Q: The target is a bacterial adenine-specific DNA methyltransferase, and the starting design is a 65-residue minibinder.

Target: MNQASPLRYPGGKAAMAGLLGQIRKLNGLGSYSVAEPFAGGAGASLSLLFREETSEIHINDADGAIHDFWWSLTNRPEQFSKLLKKTRVSMAEWRRQRDTYRSNDRRLSRLTRGFSAFYLNRCNRSGIIMNGGPIGGINQTGDWLIDARFNKEELHRRCQKIAEYRDRIFVTDRDGIDFVRDQDASRTFYFIDPPYFEKGKTLYLNALDHEYHKRLAGQLRSMNDDAWVLTYDDCREIRQLYRGWATIRPFGLRYAAAERRSGREIMITPKWMHLPTTQRSDAIDW

Starting binder: MNPEIERLNEMVERLRRQPEPDPAALRQLRHMIIGEEAEAKDGEVSPEASAEGIEDLRRKLEALE

Predicted structure:
Amino acid sequence: MNQASPLRYPGGKAAMAGLLGQIRKLNGLGSYSVAEPFAGGAGASLSLLFREETSEIHINDADGAIHDFWWSLTNRPEQFSKLLKKTRVSMAEWRRQRDTYRSNDRRLSRLTRGFSAFYLNRCNRSGIIMNGGPIGGINQTGDWLIDARFNKEELHRRCQKIAEYRDRIFVTDRDGIDFVRDQDASRTFYFIDPPYFEKGKTLYLNALDHEYHKRLAGQLRSMNDDAWVLTYDDCREIRQLYRGWATIRPFGLRYAAAERRSGREIMITPKWMHLPTTQRSDAIDW
Amino acid sequence: MNPEIERLNEMVERLRRQPEPDPAALRQLRHMIIGEEAEAKDGEVSPEASAEGIEDLRRKLEALE
Repeated sequence: MNQASPLRYPGGKAAMAGLLGQIRKLNGLGSYSVAEPFAGGAGASLSLLFREETSEIHINDADGAIHDFWWSLTNRPEQFSKLLKKTRVSMAEWRRQRDTYRSNDRRLSRLTRGFSAFYLNRCNRSGIIMNGGPIGGINQTGDWLIDARFNKEELHRRCQKIAEYRDRIFVTDRDGIDFVRDQDASRTFYFIDPPYFEKGKTLYLNALDHEYHKRLAGQLRSMNDDAWVLTYDDCREIRQLYRGWATIRPFGLRYAAAERRSGREIMITPKWMHLPTTQRSDAIDW
Repeated sequence: MNPEIERLNEMVERLRRQPEPDPAALRQLRHMIIGEEAEAKDGEVSPEASAEGIEDLRRKLEALE
């Protein structure tokens, strides 16, 4: 299946769409909207929407430029498409887009800021926007060059499909916990995958500190009767925040050749929520 | 060779040298490898340039877990 998101984000969220759909069906949540408080590439929400498994999605990301990208696709799709077609993929343009992104200049349009984030995400190694380097290196001496991940025709197709659904896509730039609190929980299915802590290296610049994860747990504890699914790495510190009052289920993400359960990730839900007892998916060890 | 695979391999090798690799970093690398596989399937990069490297990275990462 083709990728739904125009952004290069780690692929684990998109792989969750099938399992999330099963959980929603098992619990009678088909009429609920889908909300991602830490959306990033929004791969899971977009997949559920395109499969017609939800009528609307709410994409939230506190990163202003990521928000502005999603806002631009849903509010200025023709102008975004024009920029995508016209903007050269070159080191000179990469430097201009990097300067635009780094300026964080509120006088610039959302389109301009959002496009800069998208441009850097596609041109940079590992999709790292802040402080990332271009594919092929600054001197463009690598085996693959700055345009290696910037197929304009394919990216246009993804953006155009999202624009077709724009009346069913809602975009915000709230803090993730505030976003969770402000939704109508009685009609919202939350998929919550917060950014990880970084130790020793900057793999992901939007990592949240331990106090934030404690506050998120406190918020979710007040929502015992609401429909939320939380995913994390399997570690003691996170388990301790949820032990005793939520369901904690290990699971794994598989590459196509893998045959055994990983158990390296945890899914956390309120206790009332029914989870599939058995599930075989090409991407999930359940 | 796909340079993203070279970068991912450097990250995996760094974790292999740690006595107790950070579970969050392991999860992040797993998700990045899955994303790279998906890009190859969508034809954004050559499957042949990526497939063996992705499988090798996955095996190295699973050995840490």

How does the binder sit on the target?

A: It has no reliable placement. All structures here are modelled, and every effect on binding is predicted from them rather than measured. This design is the reference until a variant improves on it and takes its place.

Q: If we swap in R30->H, in the binder's second helix, does it hold onto the target any differently?

A: Yes, it is predicted to lose hold, so R30 stays. Neither version settles into a dependable pose, so contacts cannot say why.

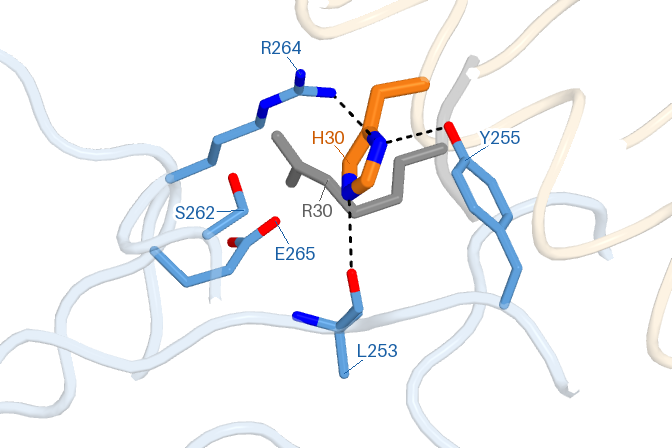
R30->H near target Y255, R264 and E265, with the old side chain gray, the new one orange and target residues blue. Only one of the repeated predictions is pictured each time, with dashes for its possible hydrogen bonds; only those that persist from model to model count as bonds in the text.

Q: Is E4->A, in the first helix, an upgrade?

A: No, a predicted downgrade, and E4 stays. The edit removes a negative charge, but with the placement still uncertain, the cause is unclear.

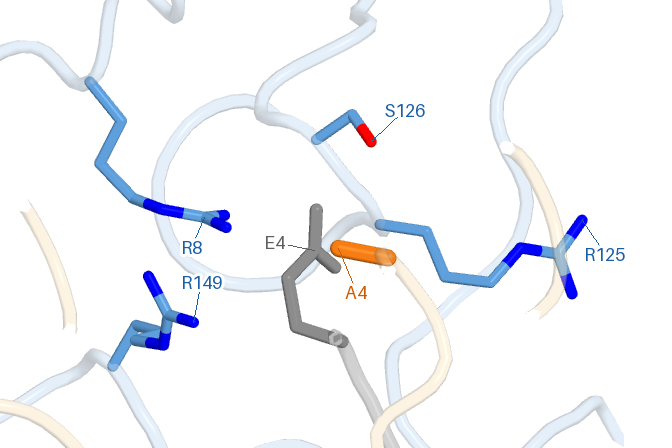
E4->A with target R8, R125, S126 and R149.

Q: If we introduce R7->F in the same helix, should we expect the binder to improve?

A: Yes, a large improvement is expected, and this variant becomes the reference. The binder now has a well-defined pose, with F7 against the target's R125, S126 and I128. An aromatic ring can cover isoleucine and the hydrocarbon stem of arginine, whereas the old positive charge may have been repelled by the target's R125.

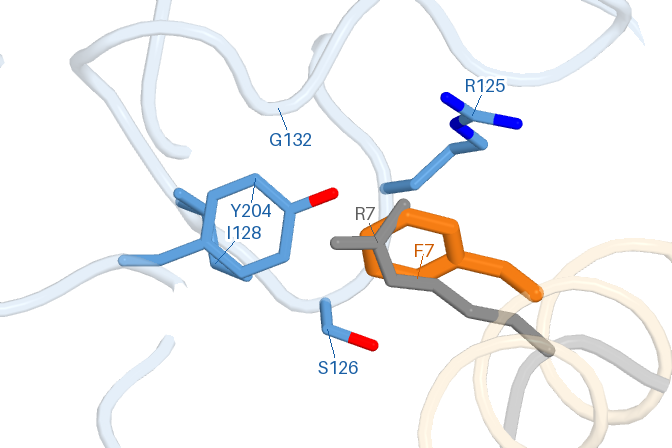
R7->F with target R125, S126, I128 and Y204.

Q: Tell me plainly whether A49->Y with L61->Q, both in the third helix, helps or harms binding.

A: It greatly harms predicted binding, and neither edit is kept. Tyrosine rests on the target's W144, as alanine does, while Q61 gives up leucine's faint touch on target Y255. The binder's R27 also switches a salt bridge from target E265 to D233. The two edits' effects cannot be separated here.

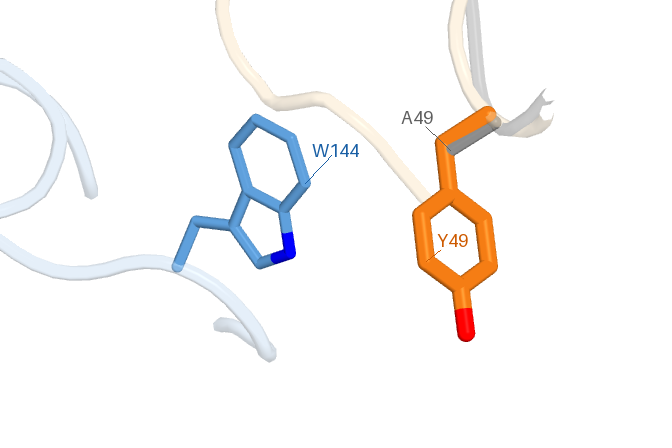
A49->Y beside target W144.

Q: Is R27->Y with R30->V, in the second helix, an improvement over the reference?

A: No, it is modelled as a long step backward, so both arginines stay. R27 forms salt bridges with the target's D193 and E265, and R30 with its D233 and E265. The neutral replacements still touch the target, Y27 at D233, D234 and R264 and V30 at Y255, but those bridges vanish and the pose shifts. The acidic patch probably needs a positive partner.

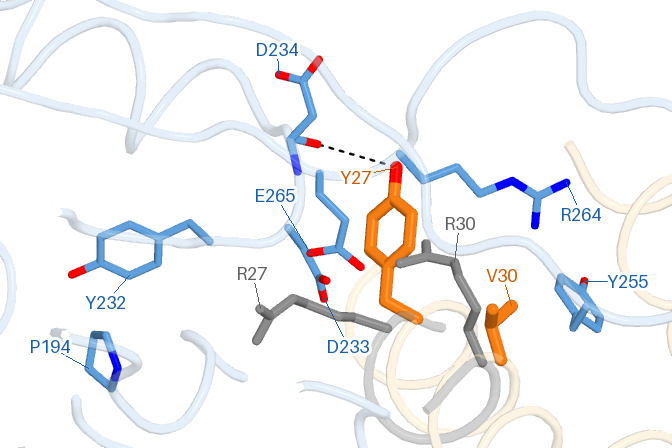
R27->Y and R30->V with target D233, Y255, R264 and E265.

Q: Does the binder hold on any differently with D42->L, in the second helix, and E65->D, at its tail?

A: Yes, its computed hold is far weaker, and both edits are dropped. L42 still lies against the target's M1 and Q3, but lacks aspartate's salt bridge to R158 and hydrogen bond to the N2 backbone. D65 turns a glancing contact with target R264 into a salt bridge, which does not rescue the pair.

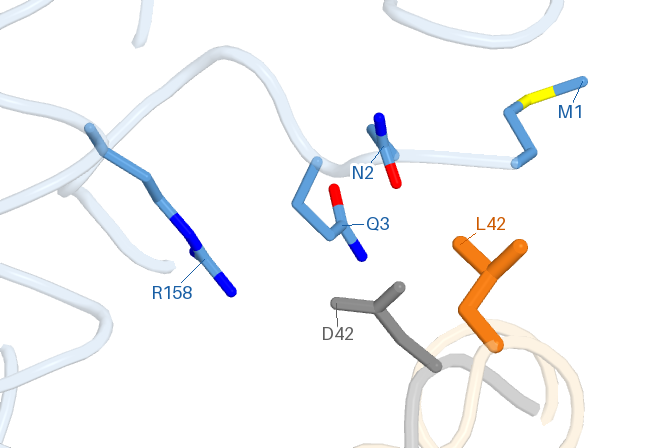
D42->L with target M1, N2, Q3 and R158.

Q: Is A49->M, alone in the third helix, an upgrade?

A: No, a large predicted downgrade, so A49 remains. Either side chain meets the target's W144, but with methionine the binder's E39 no longer lies against target R8. Since the tyrosine variant also fares badly, this spot may have room only for something small.

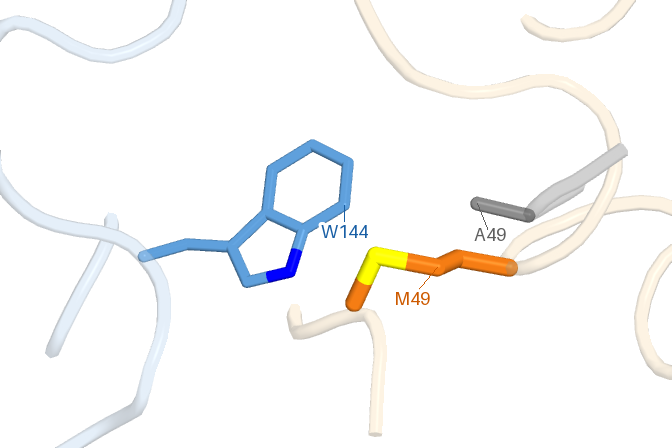
A49->M beside target W144.

Q: Should we expect improvement from R17->E in the first helix, together with Q28->E, R30->E and D42->N in the second?

A: Yes, improvement is expected, and all four edits enter the reference. E30 trades arginine's bridges to target D233 and E265 for one to R264 and a hydrogen bond to Y255, despite lying near the like-charged E265. Residue 28 moves from grazing target L203 and Y204 to resting on P10. N42 keeps only the contact with target Q3, and residue 17 has no steady partner either way. The new bonds at E30 may help, but no edit is isolated.

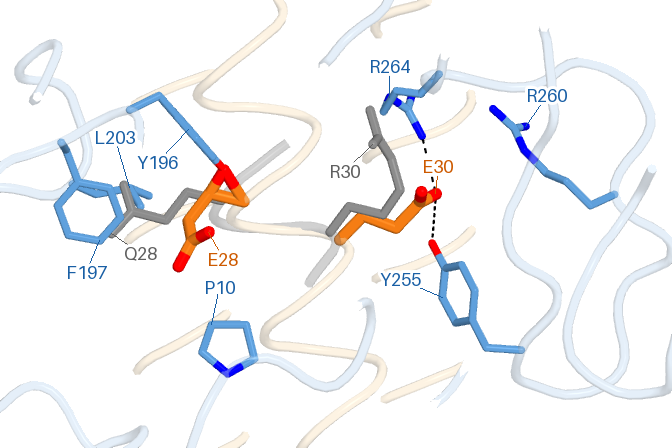
R30->E and Q28->E with target P10, L203, Y255 and R264.

Q: Does F7->Q in the first helix, with A25->K, E37->Y and N42->D in the second, help or harm?

A: It harms predicted binding severely, and the reference stands. No reliable pose remains. Losing the F7 ring from the target's R125, S126 and I128 is a plausible cause, but the variant also replaces E37, which lies on target Y255 and hydrogen-bonds to the A256 backbone. A25 and N42, near target Y196 and Q3 respectively, could matter too.

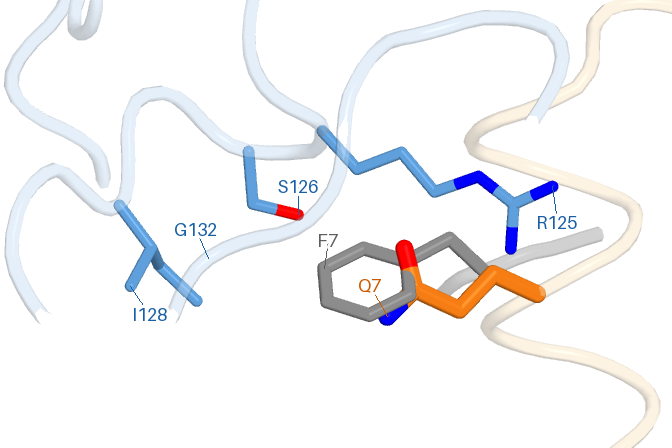
F7->Q with target R125, S126, I128 and G132.

Q: Is E28->Q with H31->R, both in the second helix, an improvement over the reference?

A: Yes, a predicted improvement, and both edits carry forward. H31 hydrogen-bonds to the target's E265, whereas R31 forms salt bridges with both D193 and E265, keeping the contacts with P10, L253 and the G11 backbone. A longer, reliably positive side chain plausibly suits this acidic patch. Q28, the starting residue restored, leaves target P10 for Y196 and L205, so the credit may be shared.

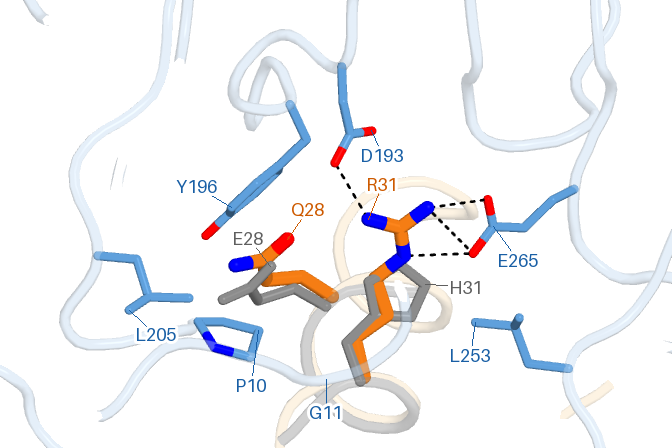
H31->R and E28->Q with target P10, D193, Y196, L205 and E265.

Q: If we swap in E30->Y and M32->E along that helix, does the hold change?

A: Yes, the modelled hold falls sharply, so neither is kept. In the reference, E30 bridges to the target's R261 and R264, and M32 sits on its P10. The variant has no dependable pose. Removing the first charge or putting a new one against a nonpolar proline could each be responsible.

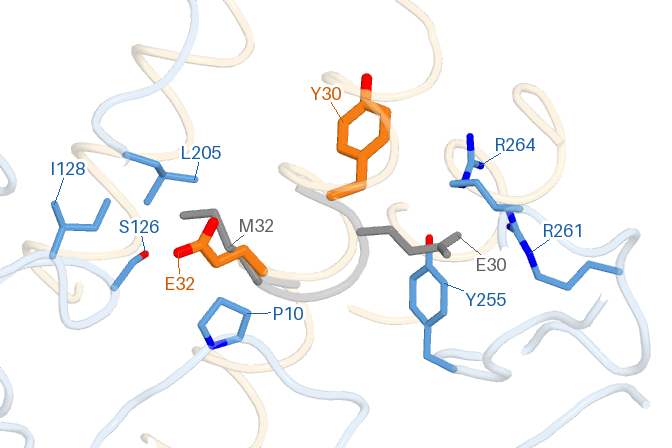
M32->E and E30->Y, laid onto the reference pose, with target P10, Y255, R261 and R264.

Q: Is R31->E with E39->Q, also in the second helix, an upgrade?

A: No, a steep downgrade in the predictions, and the reference is unchanged. R31->E reverses a charge facing the target's D193 and E265, while E39->Q neutralizes one paired with its R8 and R149. The placement becomes uncertain, probably because the charges match less well at one or both sites.

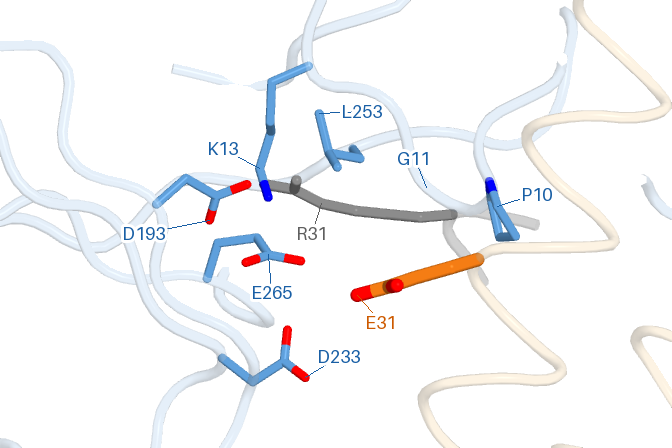
R31->E with target K13, D193, D233 and E265.

Q: If we introduce F7->E in the first helix and E37->Y in the second, should the binder improve?

A: No, expect a large decline, so both edits are discarded. An acid replaces the ring covering target R125, S126, I128 and Y204, tyrosine replaces the glutamate bonded to target A256, and no clear pose emerges. Both variants that remove F7 also carry E37->Y, so the blame cannot be divided.

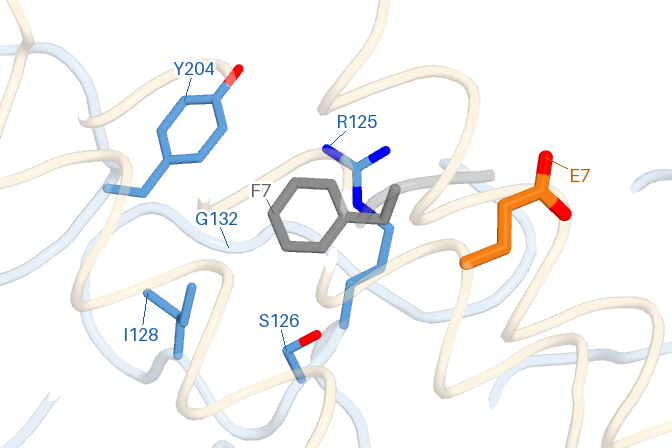
F7->E, laid onto the reference pose, with target R125, I128 and Y204.

Q: Tell me plainly whether M32->L, in the second helix, helps or harms.

A: It harms computed binding, and M32 stays. Leucine still touches the target's P10, but the binder's F7 and R14 lose their contacts with target Y204. Perhaps branched leucine fits less easily than flexible methionine and disturbs the nearby packing.

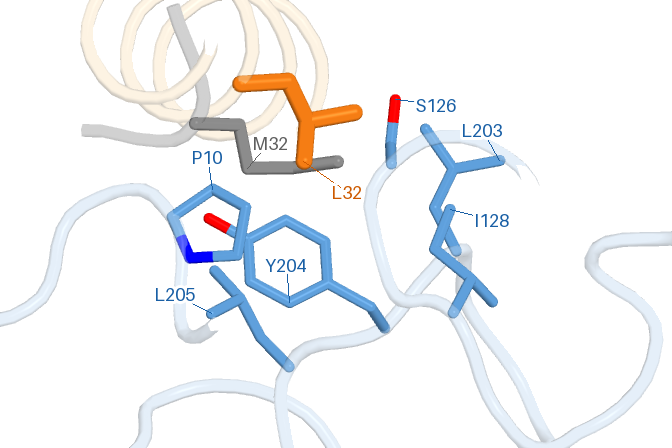
M32->L with target P10, I128 and Y204.

Q: Is I34->R, in the same helix, an improvement over the reference?

A: No, it is predicted to be a big step backward, so I34 remains. Isoleucine nestles against the target's G11, L253 and Y255. Arginine loses G11, adds R254 and bridges to E265, while the binder's F7 and R14 again lose target Y204. Compact hydrophobic packing seems to be worth more here than another salt bridge.

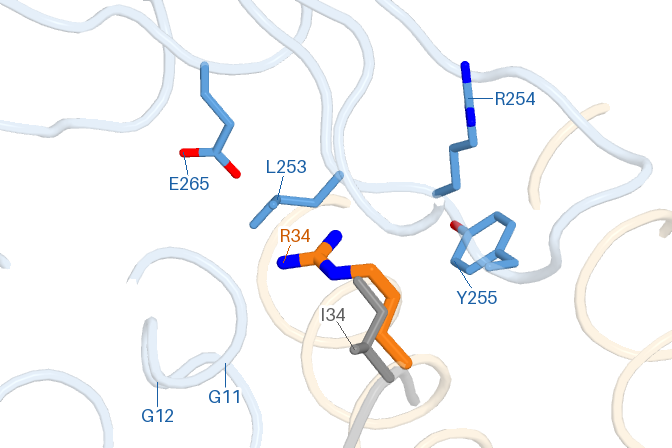
I34->R with target G11, L253, Y255 and E265.

Q: Does the binder hold on differently with N2->V, in its opening loop, and E36->R, in the second helix?

A: Yes, it is predicted to lose much of its hold, and neither edit is kept. No reliable pose survives. N2 only brushes the target's W144 and R149, but E36 forms a salt bridge with that arginine. Turning attraction into repulsion is the likelier cause, though the edits come together.

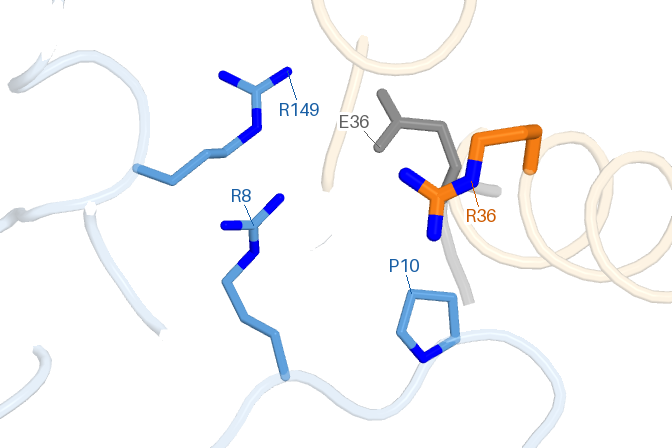
E36->R with target R8, P10 and R149.

Q: Is A25->I in the second helix, with V45->E in the following loop, an upgrade?

A: No, a large computed downgrade, and the reference stands. A25 rests on the target's L203, whereas I25 merely grazes its Y196. V45 lies against target W144 and R149, whereas E45 finds no lasting partner. Extra bulk at 25 or lost nonpolar contact at 45 could explain it.

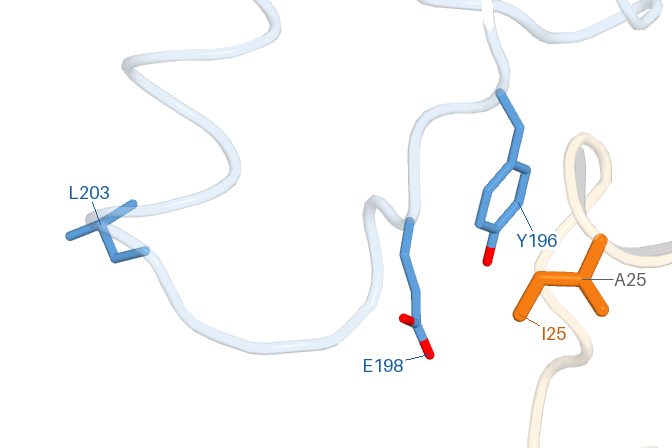
A25->I with target Y196, E198 and L203.

Q: Which design comes out best overall?

A: The one carrying R7->F, R17->E, R30->E, H31->R and D42->N. It has a well-defined modelled interface and is predicted to bind far better than the start.

Final binder: MNPEIEFLNEMVERLREQPEPDPAALRQLERMIIGEEAEAKNGEVSPEASAEGIEDLRRKLEALE

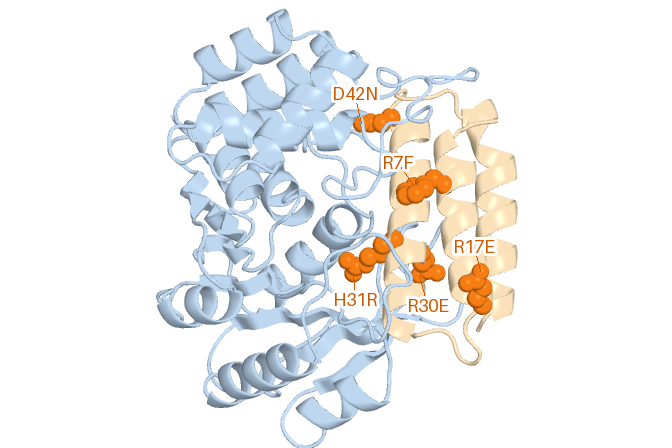
The final complex, with the target pale blue, the binder pale orange and side chains that differ from the start as orange spheres.

Q: What does this target want from a binder?

A: The predictions favor phenylalanine at binder position 7, against the target's R125, S126, I128 and Y204. That is the only gain traced to a single edit.

They also favor matched charges along the second helix, though the evidence comes from combined edits. The binder's R27 and R31 face target D193 and E265, its E30 faces R261 and R264, and its E36 and E39 face R149, with E39 also reaching R8.

For nonpolar contacts, they favor the binder's M32 on target P10, I34 on L253 and Y255, and a small A49 on W144, probably helped by V45. They argue against bulk at 49, leucine at 32, charge at the nonpolar positions, and removing or reversing the paired charges at 27, 31, 36 and 39.